# Nanobody substitutions against a Methylophaga helix-turn-helix domain protein

Target, a helix-turn-helix domain protein from Methylophaga: MQKKAKNRAEIIEQLKERMNSFKLTVTHDPLVPEWLAADMLRLKSDVFVEIVLLDDCPLKPIYKSGGRFYRLDDIAEFYETYE

Starting nanobody (numbered sequentially, not by an antibody scheme): DVQLVESGGGSVQAGGSLRLSCAASGRGVRYYIFAWFRQAPGKEREFVVAIHARSGRTSYADSVKGRFTISVDNAKDTVYLQMNSLKPEDTAVYYCAAVAFPENTPYYDRYWGLGTQVTVSS

The two are predicted to dock like this:
Amino acid sequence: MQKKAKNRAEIIEQLKERMNSFKLTVTHDPLVPEWLAADMLRLKSDVFVEIVLLDDCPLKPIYKSGGRFYRLDDIAEFYETYE
Amino acid sequence: DVQLVESGGGSVQAGGSLRLSCAASGRGVRYYIFAWFRQAPGKEREFVVAIHARSGRTSYADSVKGRFTISVDNAKDTVYLQMNSLKPEDTAVYYCAAVAFPENTPYYDRYWGLGTQVTVSS
């Protein structure tokens, strides 16, 4: 992915396209499995987990059968303020 | 490759202050998080504080909250730890860490400095 500033709508669209490429369901408020959330933020999985477990992390996991999931909007917001 | 070099360690009496520095370097590196960890003899390395390099958002361990302050100078890629009201329990080797993305790597990864000794005598 080419490095440049992106607005929120561009980030969300790219994340939805990545979900589609893995045949994941894209609803109006999609949930992203943890491995994909880490990949989307370009973080190694173990590093991502350490960051999410910090008390002040704005990314809040949702616990479901199959592990931890994250709201796509929360990932996009995190990415936007991060870069 | 990412290099982290700590400085500012030393000996002080209880109630005193120290300021640690960590200079980060590497080719084309983007920094996401800087953190300080510490390890006292015979104990596991423990988290002290982290700062998100761009947003400035911080997370402190309960044992240091109110006494320690982290800051970052993004122009110099240098992170600081101001340690006030030091206690003998703060005696440890302090390690700088970063989550960083150097050029020619696919993902952000964790990097460590070599550590600096802090000794607080009663």

All structures and binding outcomes here were computed, and none was measured.

## R to P at position 57

Changing R to P at position 57, in CDR2, gave a poorer predicted binder than the starting design. R57 had formed a salt bridge with target D56 and packed against it and P58. The variant could not be placed reliably. Proline removes the charge and restricts the backbone, and either may have mattered.

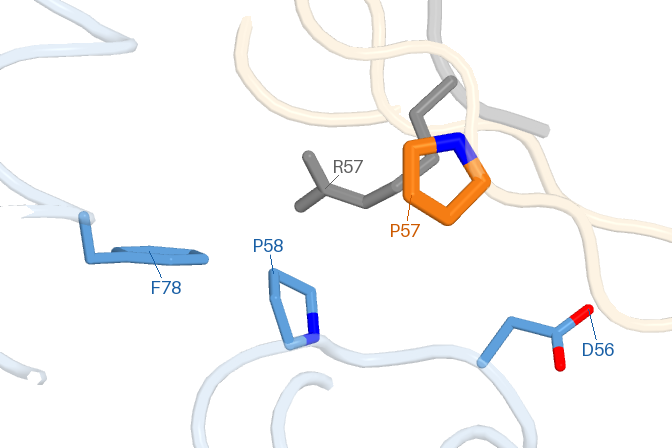
R to P at position 57 near target D56 and P58, with the old side chain gray, the new one orange and target residues blue. Throughout, dashed lines are the polar contacts of just the one model drawn; the text counts only contacts that most of the models share.

## S to N at position 55 and R to S at position 57

Two CDR2 substitutions, S to N at position 55 and R to S at position 57, were together predicted to be harmful. S55 had no stable target contact, while R57 had paired with target D56. The variant's binding mode was uncertain, and neither substitution could be singled out.

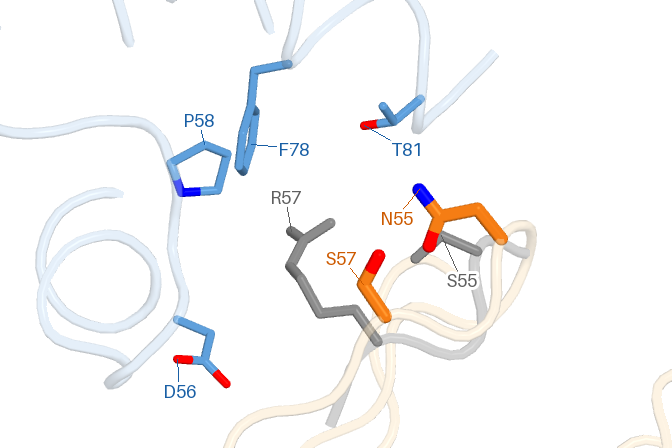
S to N at position 55 and R to S at position 57, with target D56, P58 and T81.

## F to L at position 101

With F to L at position 101, in CDR3, the nanobody was predicted to bind more tightly, and this variant became the current lead. Both side chains only grazed target R42, and binder R110 lost its salt bridge to target D46, so the contacts did not explain the gain.

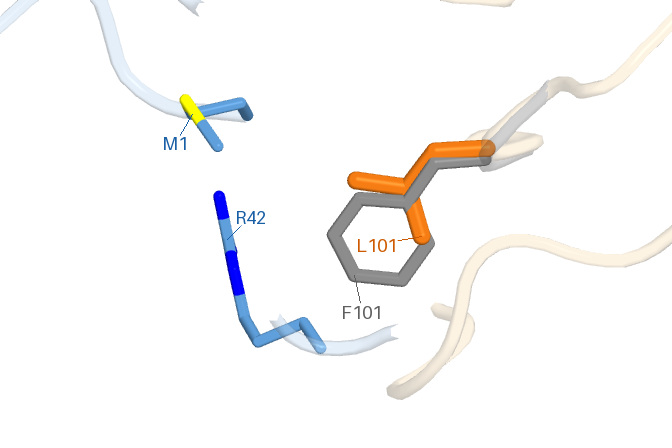
F to L at position 101, with target M1 and R42.

## Y to E at position 108

The CDR3 substitution Y to E at position 108 was predicted to be very harmful. Y108 had made backbone-to-backbone hydrogen bonds with target R42 and K44 while packing against R42, L43 and Y82. No dependable pose emerged. Glutamate keeps the same backbone groups, which suggested that the ring's packing helped hold them in place.

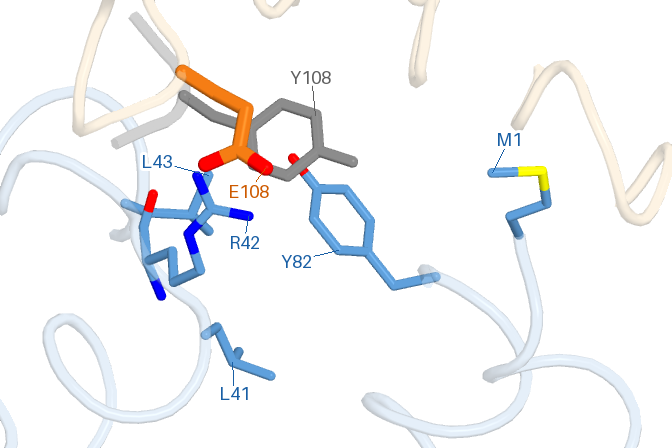
Y to E at position 108, with target R42, L43 and Y82.

## Y to S at position 107

A much poorer predicted binder resulted from Y to S at position 107, also in CDR3. Y107 had hydrogen-bonded to target D39 and lain against R42 and L43. The variant's placement was unresolved. Serine retains a hydroxyl but probably lacked the reach and surface to do either job.

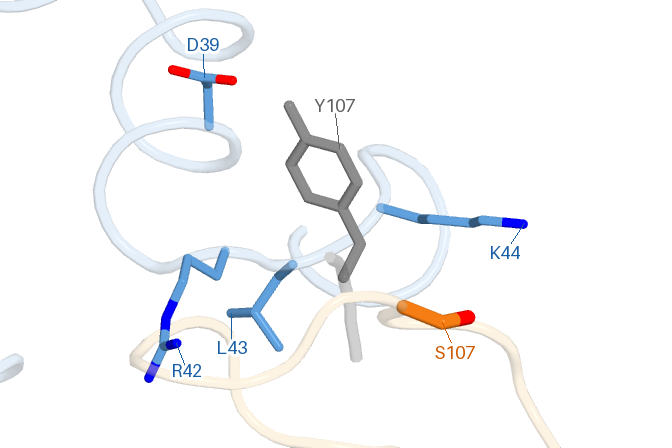
Y to S at position 107, overlaid on the earlier design's pose, with target D39, R42 and L43.

## Y to H at position 108

The variant with Y to H at position 108 was predicted to bind far more weakly. It had no reliable fit to the target. Histidine is aromatic but smaller and more polar than tyrosine, and it may have covered target R42, L43 and Y82 too poorly to support the backbone pairing.

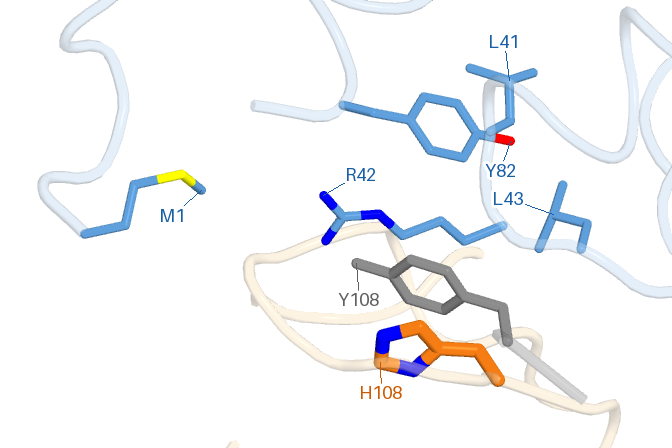
Y to H at position 108, with target R42, L43 and Y82.

## R to E at position 30

In CDR1, R to E at position 30 was predicted to be strongly harmful. R30 had formed a salt bridge with E83, the target's last residue, and the variant found no convincing pose. Reversing the charge plausibly turned attraction into repulsion.

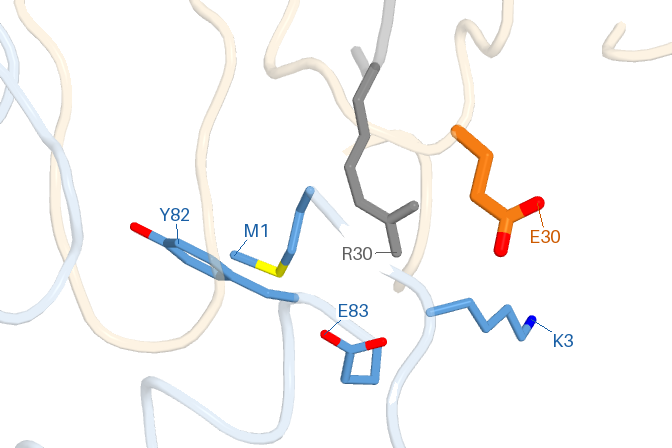
R to E at position 30, overlaid on the earlier design's pose, with target Y82 and E83.

## Y to L at position 32

Substituting Y to L at position 32, in CDR1, was predicted to be helpful, and the current lead now carried L32 and L101. Y32 had packed against target I51, F78 and Y82. L32 kept only Y82, but binder H52 gained contact with F78. The smaller hydrophobic side chain may have let CDR2 settle against that helix.

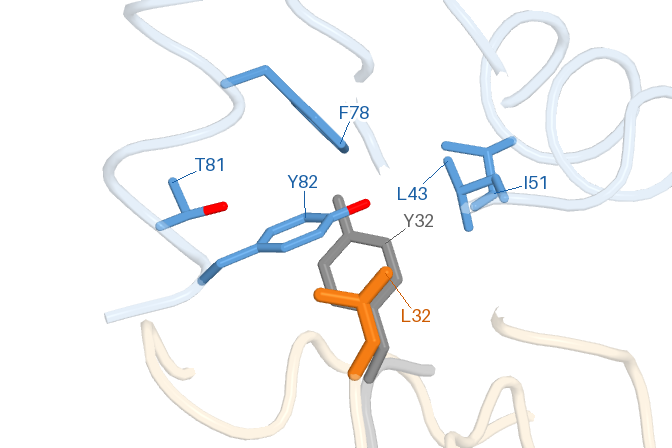
Y to L at position 32, with target I51, F78 and Y82.

## R to S at position 57

On its own, R to S at position 57 was predicted to be harmless but no improvement, and it was not kept. In the current lead, R57 only brushed target D56 and P58, so there was apparently little to lose. S57 made no lasting contact, while binder S59 gained a hydrogen bond to the backbone of target D56.

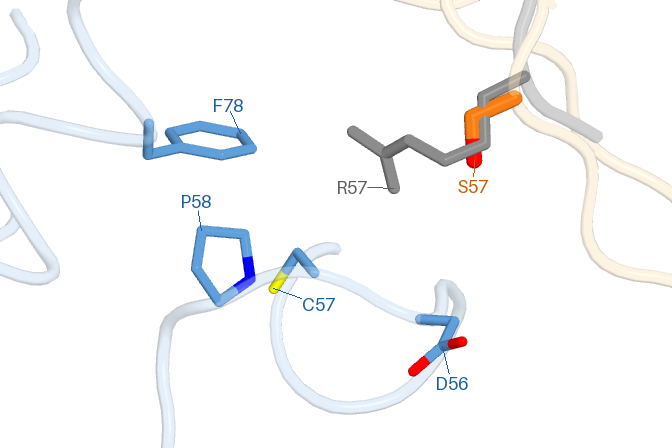
R to S at position 57, with target D56 and P58.

## L to E at position 32 and L to S at position 101

Combining L to E at position 32 with L to S at position 101 produced a far poorer predicted binder. L32 had rested on target Y82, and L101 had scarcely reached R42. The variant could not be positioned with confidence. A charge beside a hydrophobic patch was a plausible cause, but the substitutions were not tested separately.

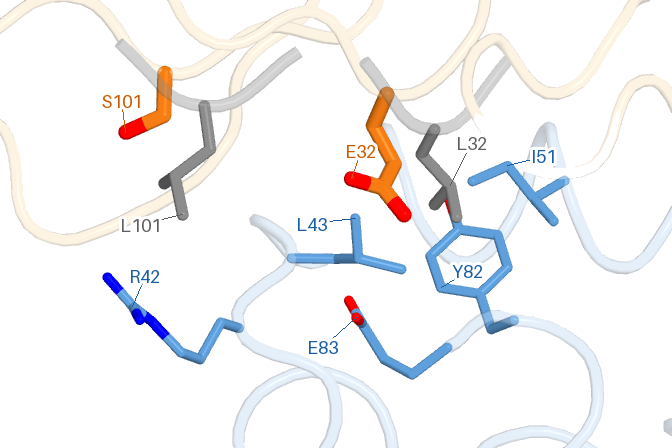
L to E at position 32 and L to S at position 101, with target R42, I51 and Y82.

## S to N at position 55

Predicted binding was about the same with S to N at position 55 alone, so the current lead stood. S55 had made no persistent contact, and the longer asparagine just skimmed target T81, probably too lightly to matter.

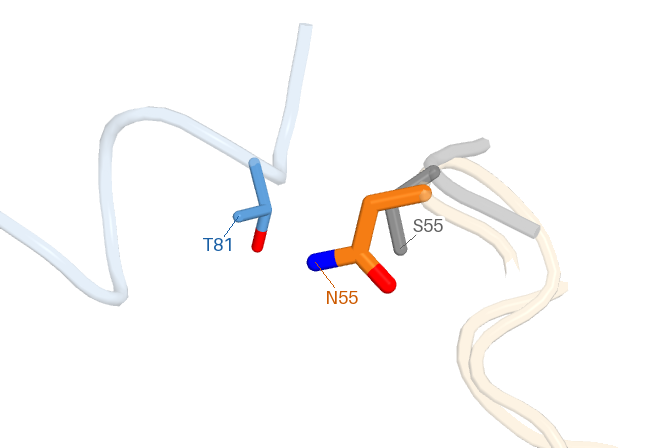
S to N at position 55, with target T81.

## R to H at position 54 and D to Q at position 109

With R to H at position 54 in CDR2 and D to Q at position 109 in CDR3, the nanobody was predicted to bind much more weakly. R54 had packed on target E83 and hydrogen-bonded to its backbone, while D109 had packed and formed a salt bridge with target K44. Neither replacement held a contact, and binder Y108 lost its backbone hydrogen bond to K44. Either the shorter histidine or the uncharged glutamine could have been responsible, or both.

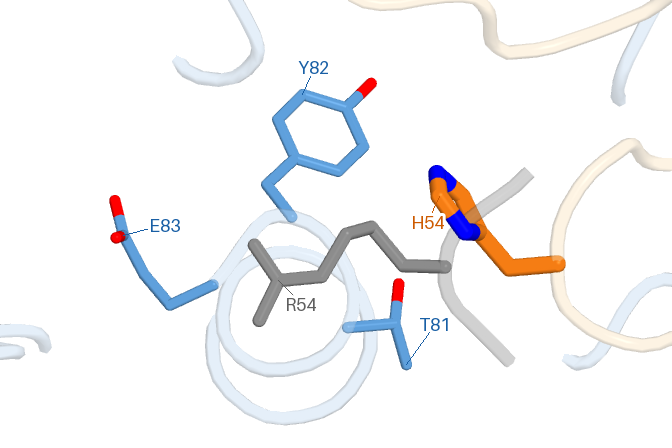
R to H at position 54, with target Y82 and E83.

## H to F at position 52

The CDR2 substitution H to F at position 52 left predicted binding essentially unchanged and was not adopted. H52 had packed on target F78, whereas F52 also reached I51, L54 and C57. Binder T105 gained a backbone hydrogen bond with target R42. Why these added contacts brought no gain was unclear.

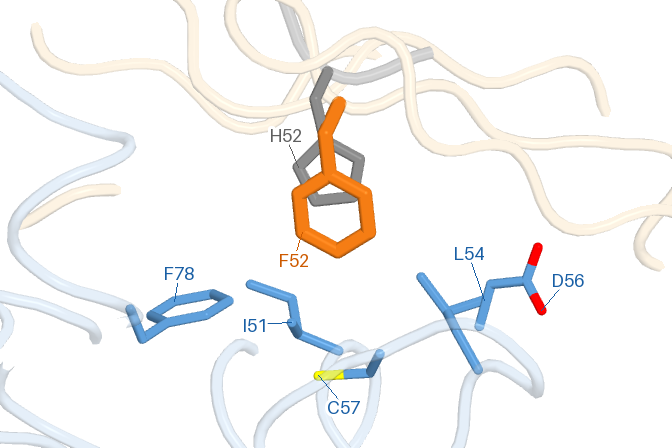
H to F at position 52, with target I51, L54, C57 and F78.

## H to F at position 52 and S to N at position 55

Together, H to F at position 52 and S to N at position 55 made a better predicted binder, which became the current lead. F52 extended the histidine's contact with target F78 to I51, L54 and Y82, and N55 packed on Y82, which serine had not reached. Binder L32 gained target F78. Binder R54 packed on Y82 and R57 hydrogen-bonded to it, while binder Y108 lost contact with it.

Neither substitution had helped alone on the same background. The gain therefore seemed to need both, perhaps because together they gathered CDR2 around target Y82.

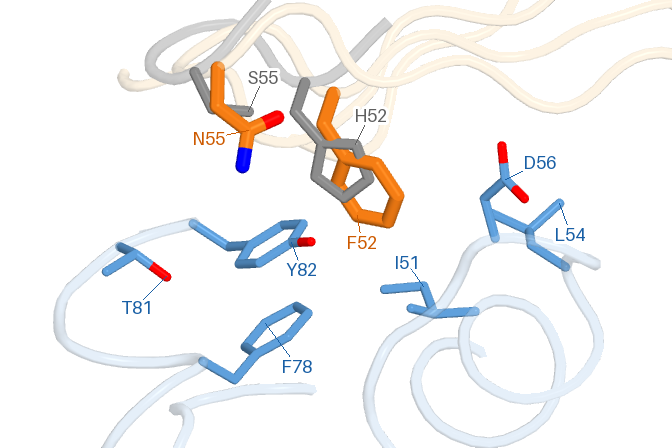
H to F at position 52 and S to N at position 55, with target I51, L54, F78 and Y82.

## L to H at position 101

Changing L to H at position 101 was predicted to be neutral, and leucine stayed. The faint contact with target R42 disappeared. Binder S59 lost a hydrogen bond to the backbone of target D55, and binder R110 lost a salt bridge with target D46, which the current lead had regained. Binder R30 no longer sat near the like-charged target R42, which may have offset those losses.

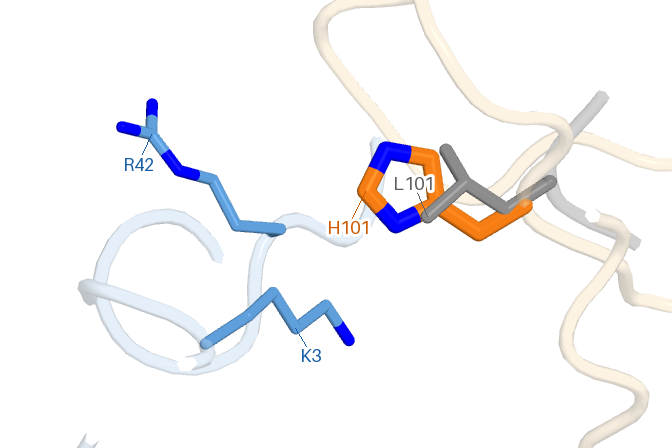
L to H at position 101, with target K3 and R42.

## L to I at position 32

The variant carrying L to I at position 32 was predicted to bind more weakly. L32 had packed on target F78 and Y82, but I32 kept only Y82. Binder F52 and N55 lost their packing on Y82, and R57 its hydrogen bond. New contacts of binder V99 with target I51 and binder Y108 with target Y82 did not compensate. Isoleucine branches closer to the backbone, which may have unsettled the neighboring CDR2.

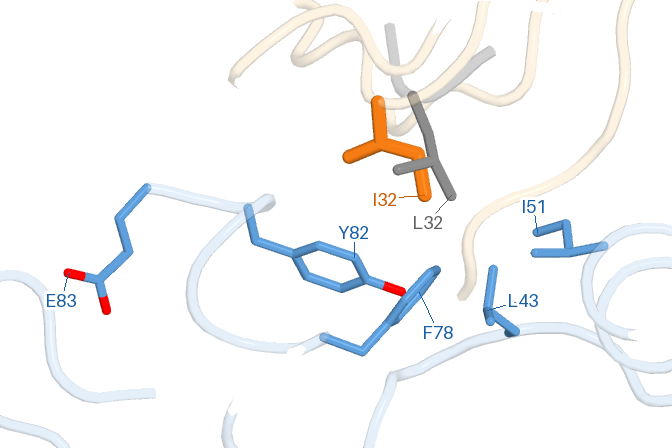
L to I at position 32, with target I51, F78 and Y82.

## R to K at position 57

Finally placing the interface's R to K at position 57 on the current lead was predicted to be harmless, without a gain, and arginine was retained. K57 still packed on target Y82 but lacked the hydrogen bond, suggesting that this bond contributed little.

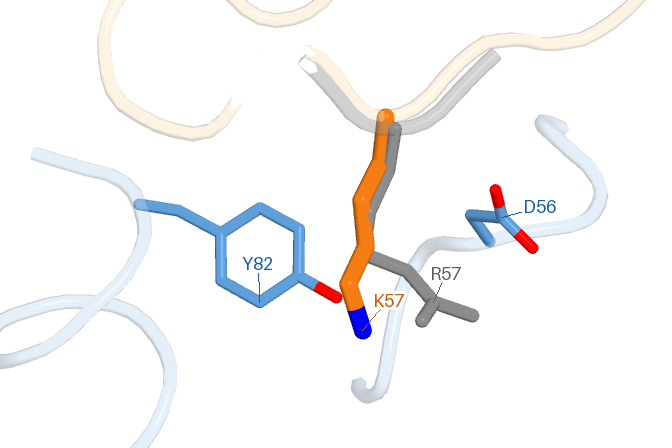
R to K at position 57, with target D56 and Y82.

## The final design

The best design combined Y to L at position 32, H to F at position 52, S to N at position 55 and F to L at position 101. It was predicted to bind far more tightly than the start, with moderate confidence in the modelled interface.

Final sequence: DVQLVESGGGSVQAGGSLRLSCAASGRGVRYLIFAWFRQAPGKEREFVVAIFARNGRTSYADSVKGRFTISVDNAKDTVYLQMNSLKPEDTAVYYCAAVALPENTPYYDRYWGLGTQVTVSS

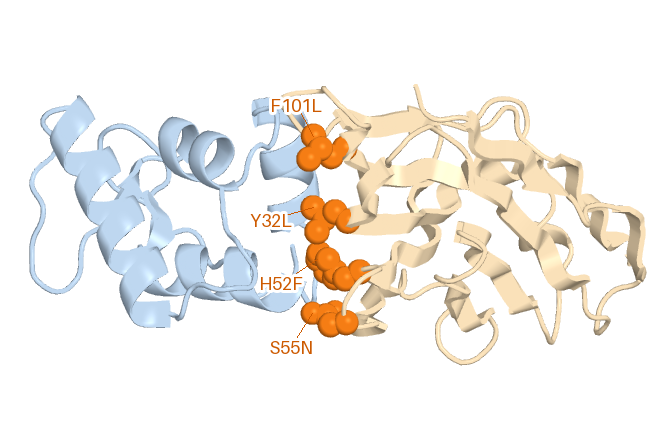
The final complex, with the target pale blue, the binder pale orange and the substituted side chains as orange spheres.

## What the target wants

The predictions favored hydrophobic cover over target I51, L54, F78 and Y82. Leucine served better than tyrosine or isoleucine at binder position 32, and F52 helped when paired with N55. Binder I33, F47, A50 and V99 added packing but were never varied.

Along target D39 to K44, the predictions favored tyrosines at binder positions 107 and 108, the first hydrogen-bonding to D39 and the second pairing backbone to backbone. Around them, binder D109 matched the charge of target K44, and binder R110, which was untested, matched target D46 and E50. Binder R30 and R54 held the target's end at E83.

Later leads tolerated serine or lysine at position 57 and histidine at position 101. The predictions argued against smaller or more polar replacements for Y107 and Y108, an acid at position 30 and proline at position 57. They also disfavored E32 with S101 and H54 with Q109, although those were tested only as pairs.